User: What is the target?

Model: It is a tail assembly chaperone from Corynebacterium, possibly just one domain of it.

User: Here is the target sequence: MSAKVFTWTINNGPKAGKTITLPADPVNKLGVGFHRRHRKDSPEEQMWAQVEALADDKNLDLIDTLWPDEFSEFMEAWQGGSMGESNESSES

And here is the starting binder, an 87-residue minibinder: SKMIMALMNFLYNTNSKLLKLMIKGGASADDLRDFIEYIKDLFLQLDPDLVELFKKIPSSNIKSPDDALKFMESLRKFLKKKKKKLQ

Co-folded model of the target and the binder:
């Protein structure tokens, strides 16, 4: 059974220690129709459409505070977490 | 940079899962080739250097689900290598 919720504890910036909570497995949660409707959008627009469709205002405010390199790690863990079972800490 | 890598990771993870769903649903070889071309177009918007990888895997070589999955594995390896170079 896959996890229903994905969590990320913020490492850097003014919200360090706070937790972002999002649905696990966003691709399946949104369904094929969502991805089809956005297929002609730029990569950036597709990414933000997915984030904004799944994050409530509280979590969007938290995501907005992430440093760029932490945002990259957060997205990798959220989108690809089933591939590596990453924890919140960065691993090189 | 870091934002470009985030976008490439997003595209990889999203489209890898969508590809697997297409395969599970019985997608034809034509459907798989079209989807691989779509993936290539998205990635080239972010990193033109990928043209060299994509030359080695023309979409005409995609004749089965295994071919499509091998393409995605090659792309994954490229992204891991690119991430290491940024460190």
């Amino acid at each position: 059974m896959s996890a229903k919720v994905f969590t990320w504890t913020i490492n850097n910036g003014p919200k360090a220690g706070k937790t972002i909570t999002l649905p696990a497995d966003p691709v399946n949660k949104l369904g094929v129709g969502f991805h089809r409707r956005h297929r002609k959008d730029s990569p950036e627009e597709q990414m933000w459409a997915q984030v904004e469709a799944l994050a409530d205002d509280k979590n969007l405010d938290l995501i907005d505070t992430l440093w760029p390199d932490e945002f990259s790690e957060f997205m990798e863990a959220w989108q690809g977490g089933s591939m590596g079972e990453s924890n919140e800490s960065s691993e090189s | 940079s870091k934002m470009i890598m985030a976008l490439m990771n997003f595209l990889y993870n999203t489209n890898s899962k969508l590809l697997k769903l297409m395969i599970k649903g019985g997608a034809s070889a034509d459907d798989l080739r079209d989807f691989i071309e779509y993936i290539k177009d998205l990635f080239l918007q972010l990193d033109p250097d990928l043209v060299e990888l994509f030359k080695k895997i023309p979409s005409s070589n995609i004749k089965s689900p295994d071919d499509a999955l091998k393409f995605m594995e090659s792309l994954r390896k490229f992204l891991k290598k690119k991430k290491k170079k940024l460190q």

Where does it sit?

Model: On a mostly helical site. The binder's first helix runs past target Val27, His35, Met47, Phe71 and Gln79, while its second meets Arg39 and Pro43. All structures and outcomes here are predictions, with no measured affinities behind them.

User: What does tryptophan do in place of binder Leu18, which rests against target Val27 and His35 from the first helix?

Model: The variant ranks lower than the start. Tryptophan keeps both partners and reaches target Gly31 and Val32, so lost contact does not explain it. The large ring may simply fit less comfortably.

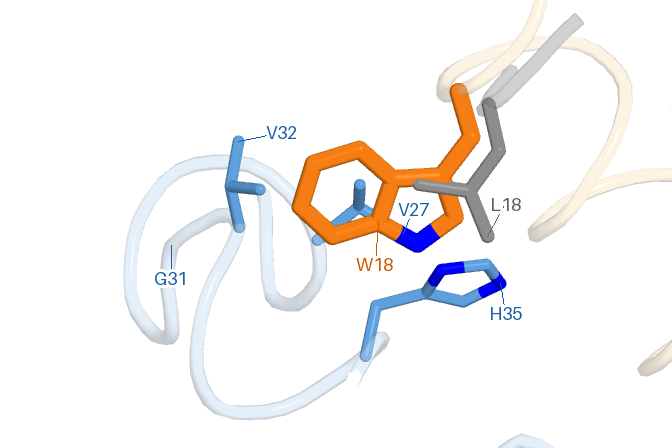
Tryptophan in place of Leu18 near target Val27, Gly31, Val32 and His35, with the old side chain gray, the new one orange and target residues blue. Throughout, dashed lines are the polar contacts of just the one model drawn; a bond that most other predictions lack is treated as absent in the text.

User: Binder Phe10, on the same helix, lies against target Gln46, Met47, Gln50 and Gln79. What about isoleucine there?

Model: It ranks far lower, and the prediction no longer places the binder reliably. A short, branched side chain probably cannot span the surface that the flat ring covers.

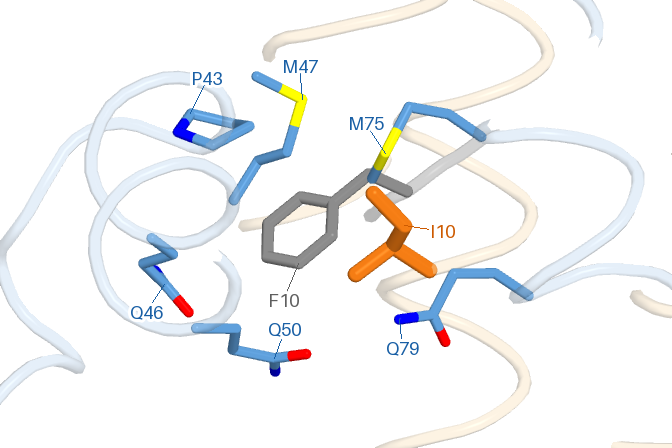
Isoleucine in place of Phe10, with target Gln46, Met47, Gln50 and Gln79.

User: And leucine in place of both binder Lys17 and Tyr38?

Model: Lys17 forms a salt bridge with target Asp25, touches Val27 and hydrogen-bonds to the Gln79 backbone. Tyr38, on the second helix, meets target Arg39 and hydrogen-bonds to Gln46. This pair ranks far below the start. The binder shifts, leaving Leu17 against Val27 and Leu38 against Arg39 and Lys40. Leucine cannot supply the lost polar bonds, which is a likely cost.

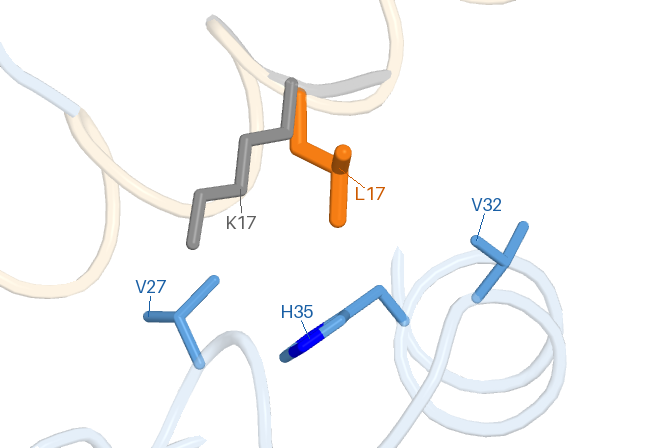
Leucine in place of Lys17 near target Val27, Val32 and His35, with the old binder laid onto the new pose.

User: Binder Lys2 touches target Asp69, and binder Leu11 touches Pro43. What if they become isoleucine and valine, respectively?

Model: That variant ranks higher and becomes the running best. Ile2 still meets Asp69, Val11 only grazes Pro43, and binder Tyr12 loses target Met83. These contacts do not explain the gain, and neither substitution can be credited alone.

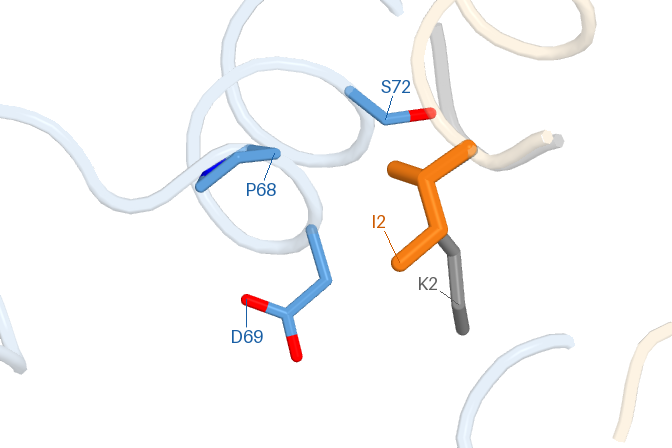
Isoleucine in place of Lys2, beside target Pro68, Asp69 and Ser72.

User: How about isoleucine in place of binder Asn9, which only brushes target Glu76, with glutamine in place of Phe10, the ring against Met47 and the target glutamines?

Model: Together they rank lower than the running best. In a shifted pose, Ile9 meets target Glu76 and Met83. Gln10 keeps Met47 and Gln79 and hydrogen-bonds to Gln50, but loses Gln46. The new bond may not repay the loss of aromatic surface.

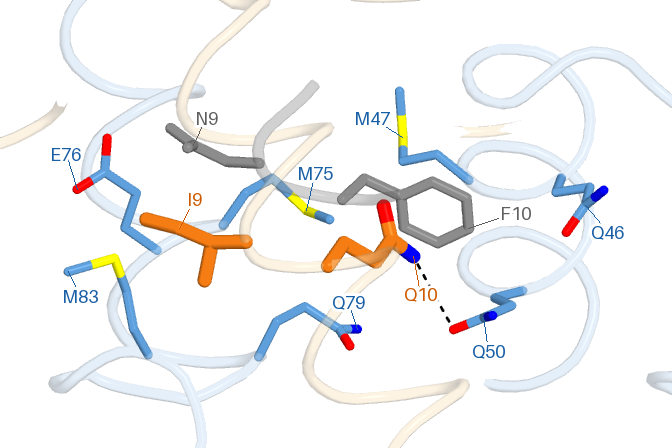
Glutamine in place of Phe10 and isoleucine in place of Asn9, with target Met47, Gln50, Glu76, Gln79 and Met83.

User: Binder Thr14 touches target Val27, and Leu42, on the second helix, rests on target Pro43. What happens with tyrosine at both?

Model: The design ranks much lower. Tyr14 adds a hydrogen bond to target His35, and Tyr42 bonds to Gln46 and the backbone of Arg39 and Asp41. However, binder Leu18 loses Val27 and His35, and binder Gln45 loses Pro43. The rings seem to make their contacts at their neighbours' expense.

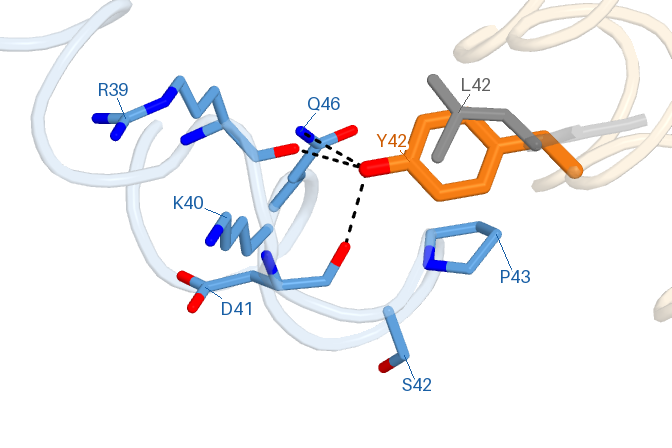
Tyrosine in place of Leu42, near target Arg39, Asp41, Ser42, Pro43 and Gln46.

User: What about tyrosine in place of binder Phe10, with alanine in place of Lys83?

Model: Phe10 reaches from target Gln46 to Gln79, and Lys83, on the fourth helix, forms a salt bridge with target Glu76. The variant ranks lower. Tyr10 keeps Gln46, Met47 and Gln50 but loses Gln79, while alanine gives up the salt bridge. Either loss could be responsible.

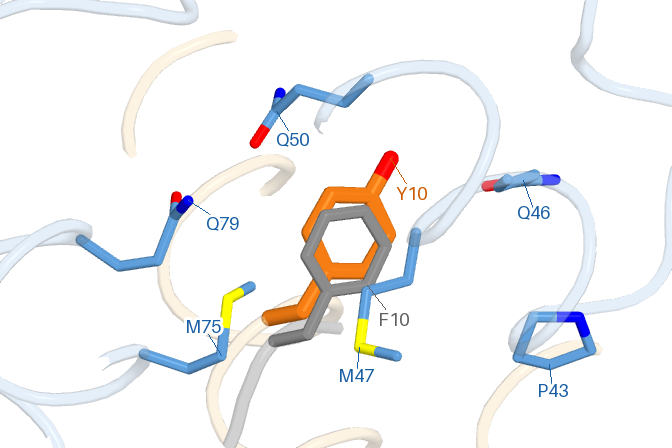
Tyrosine in place of Phe10, with target Gln46, Met47, Gln50 and Gln79.

User: Suppose valine replaces binder Leu42 at target Pro43, and arginine replaces binder Lys80, which has no lasting target contact.

Model: The result ranks well below the running best. Val42 hardly reaches Pro43, binder Gln45 loses it too, and Arg80 merely skims target Met83. Poorer coverage of the nonpolar proline ring is a plausible cause.

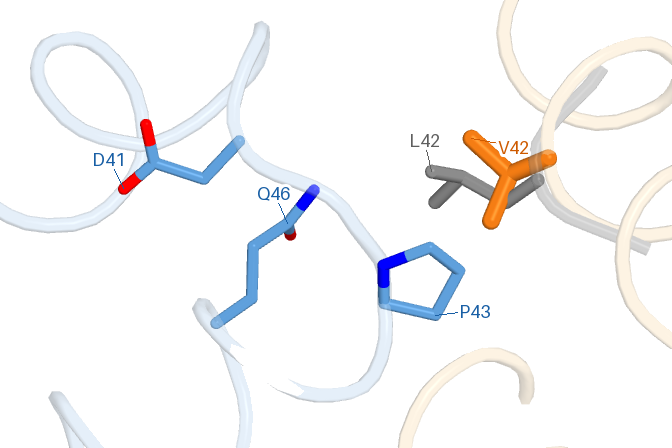
Valine in place of Leu42, near target Asp41, Pro43 and Gln46.

User: Binder Leu42 and Leu46 both lean on target Pro43. How do phenylalanine at 42 and valine at 46 fare?

Model: They rank far lower. Phe42 touches target Ser42 and Pro43, but Val46 has no consistent contact with the target. A larger side chain at one position apparently does not compensate for a shorter one a helical turn away.

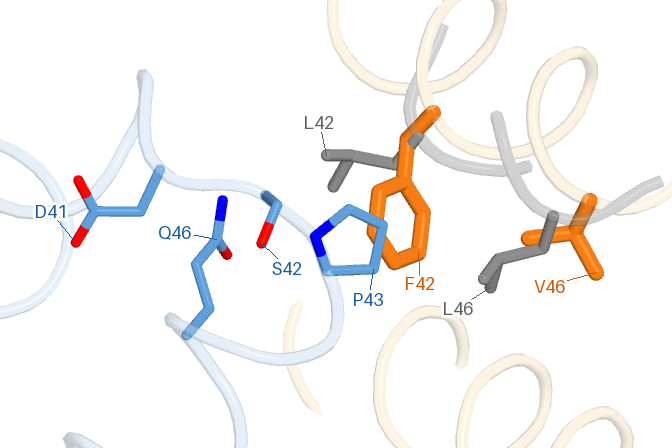
Phenylalanine in place of Leu42 and valine in place of Leu46, with target Ser42 and Pro43.

User: Next is leucine in place of binder Phe10, against Met47 and the glutamines, with tyrosine in place of binder Leu21, which just grazes target Asn28.

Model: This combination ranks much lower. Leu10 holds target Met47 and Gln79 but loses Gln46 and Gln50, and Tyr21 only brushes Asn28 and Val32. Alongside the isoleucine result, this suggests that being hydrophobic is not enough at position 10.

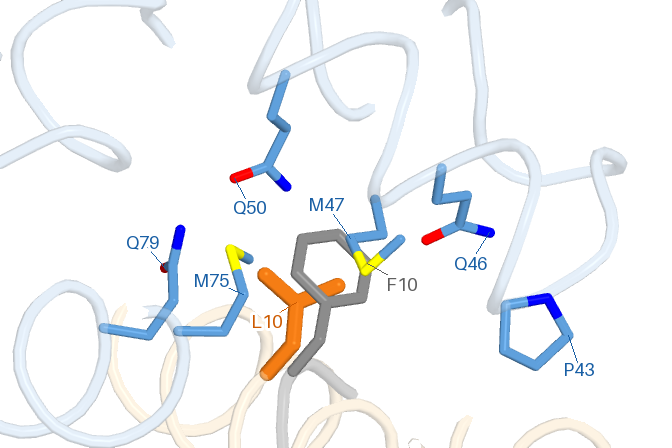
Leucine in place of Phe10, with target Gln46, Met47, Gln50 and Gln79.

User: Binder Ala6 touches target Ser72 in the running best. What if it becomes lysine, while Leu42, at Pro43, becomes asparagine?

Model: The pair ranks far lower, with no dependable placement of the binder. New contacts therefore cannot be read. A charge near target Phe71 or a polar amide against Pro43 could each be unfavorable.

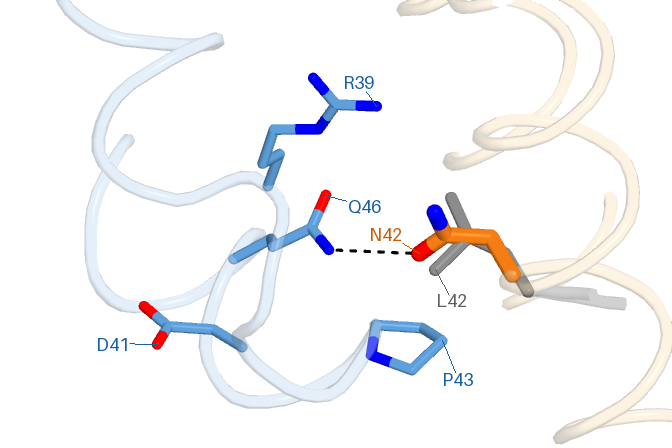
Asparagine in place of Leu42, with target Arg39, Asp41, Pro43 and Gln46.

User: And serine in place of binder Ala6, beside target Ser72, with tryptophan in place of Tyr38, which contacts target Arg39 and Gln46?

Model: Here the design ranks far below the running best. Ser6 hydrogen-bonds to Ser72, and Trp38 bonds to the Arg39 backbone but loses Gln46. The contacts give no clear explanation, though new hydrogen bonds may gain little when the same groups could bond to water.

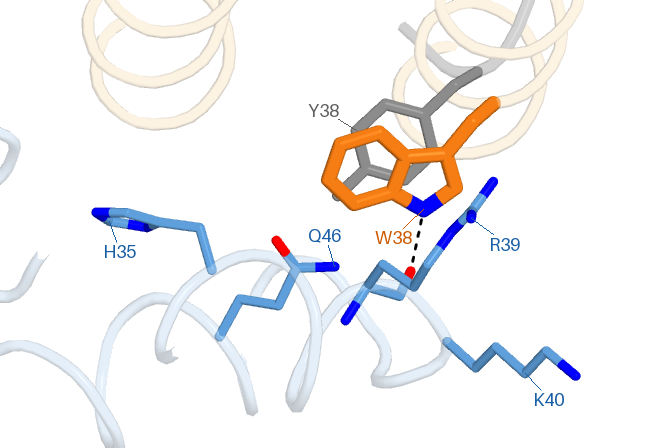
Tryptophan in place of Tyr38, near target His35, Arg39, Lys40 and Gln46.

User: What about methionine alone in place of binder Ala6, next to target Ser72?

Model: Methionine ranks higher, and this variant is now the running best. It keeps Ser72 and reaches target Met47, Phe71 and Met75. Its flexible, nonpolar side chain probably fills a hydrophobic hollow that alanine leaves mostly empty.

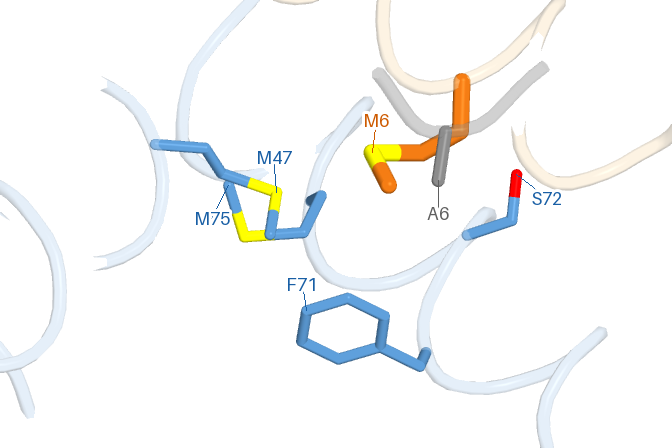
Methionine in place of Ala6, among target Met47, Phe71, Ser72 and Met75.

User: Binder Val11 now touches target Pro43, and Asn13 lies against target Gln79 and Gly80. What do phenylalanine at 11 and leucine at 13 do?

Model: They rank much lower. Phe11 extends to target Gln46 and Met47, and Leu13 adds Glu76. Meanwhile, binder Phe10 gains Met75 but loses Gln46, so the new ring may be competing with its neighbour for space.

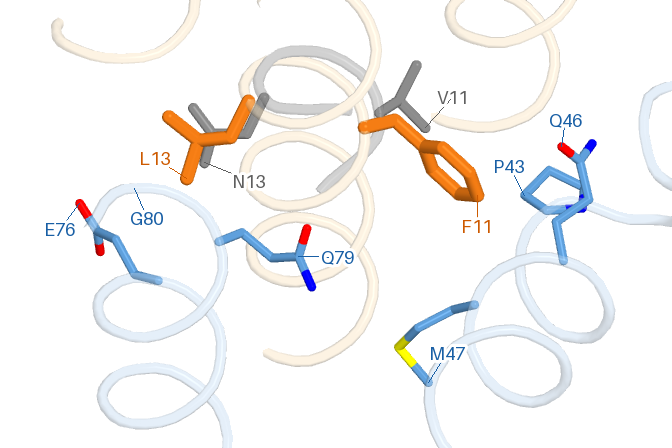
Leucine in place of Asn13 and phenylalanine in place of Val11, with target Pro43, Gln46, Met47, Glu76, Gln79 and Gly80.

User: Consider methionine in place of binder Leu18, at target Val27 and His35, with isoleucine in place of Leu42, at Pro43.

Model: Conservative as they look, they rank far lower. Met18 keeps His35 but trades Val27 for Val32. Ile42 still touches Pro43, yet binder Val11 and Gln45 both lose it. The fit around the proline may depend on exact side-chain shape.

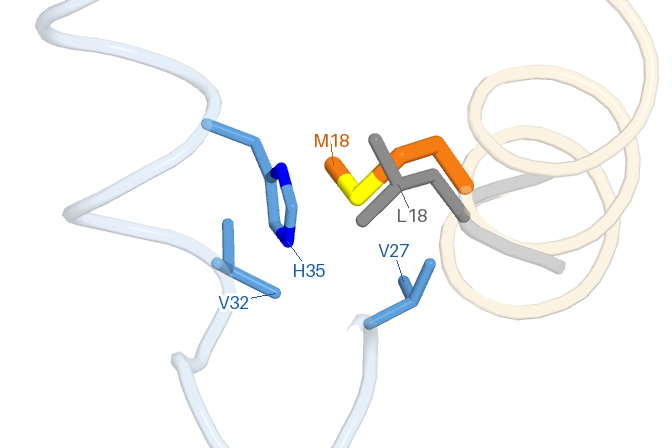
Methionine in place of Leu18, with target Val27, Val32 and His35.

User: What about leucine in place of binder Asn13, by target Gln79 and Gly80, with asparagine in place of Leu18, by Val27 and His35?

Model: That variant ranks lower. Leu13 keeps the same partners, while Asn18 retains only His35. Losing the nonpolar contact with Val27 is a likely cost, although Leu13 may contribute.

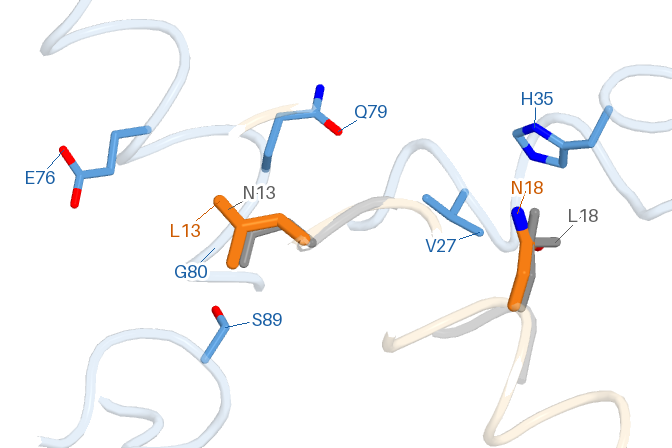
Leucine in place of Asn13 and asparagine in place of Leu18, with target Val27, His35, Gln79 and Gly80.

User: Binder Thr14 touches target Val27, and Tyr38 meets target Arg39 and hydrogen-bonds to Gln46. How do lysine at 14 and asparagine at 38 compare?

Model: The design ranks higher, so both substitutions are carried forward. Lys14 lies along Val27 and His35 and takes over the hydrogen bond to Gln46. Asn38 stays against Arg39 and bonds to its backbone, and binder Phe10 gains target Met75. The two may be complementary, with the smaller residue leaving Gln46 free for lysine, but neither appears alone.

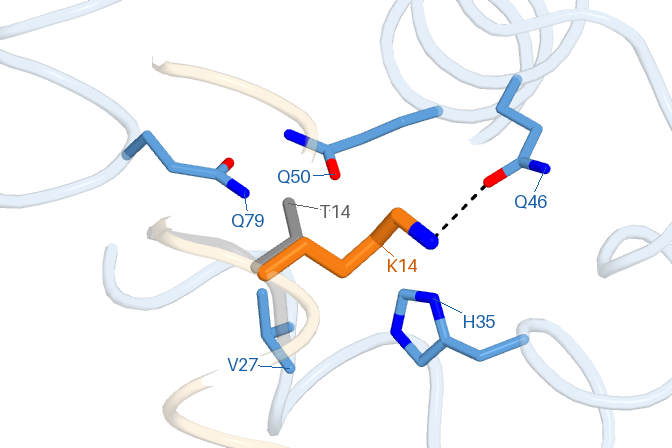
Lysine in place of Thr14, with target Val27, His35 and Gln46.

User: Which design is best overall?

Model: That last variant, carrying Ile2, Met6, Val11, Lys14 and Asn38. It ranks far higher than the start, and its interface is predicted with confidence.

Its sequence is: SIMIMMLMNFVYNKNSKLLKLMIKGGASADDLRDFIENIKDLFLQLDPDLVELFKKIPSSNIKSPDDALKFMESLRKFLKKKKKKLQ

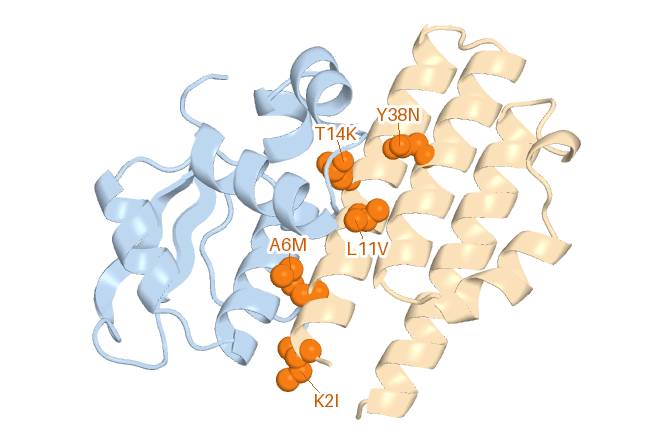
The final complex, with the target pale blue, the binder pale orange and side chains that differ from the start as orange spheres.

User: So what does this target want from a binder?

Model: The predictions favor a nonpolar core on the first helix: a long, flexible methionine at 6 against target Met47, Phe71 and Met75, leucine at 7 against Glu44 and Met47, and phenylalanine at 10 across Met47 and the glutamines. Leucine suits 18, at Val27 and His35. Around target Pro43, they favor Leu42 and Leu46 beside Val11 and Gln45, though the evidence comes from paired substitutions.

The favored polar contacts link binder Lys14 to target Gln46, Asn38 to the Arg39 backbone, Lys17 to Asp25 and Lys83 to Glu76. The predictions argue against replacing Phe10, reshaping Leu42, or putting bulky rings at 11, 14 or 18. Extra contacts are not enough, especially when neighbouring residues lose theirs.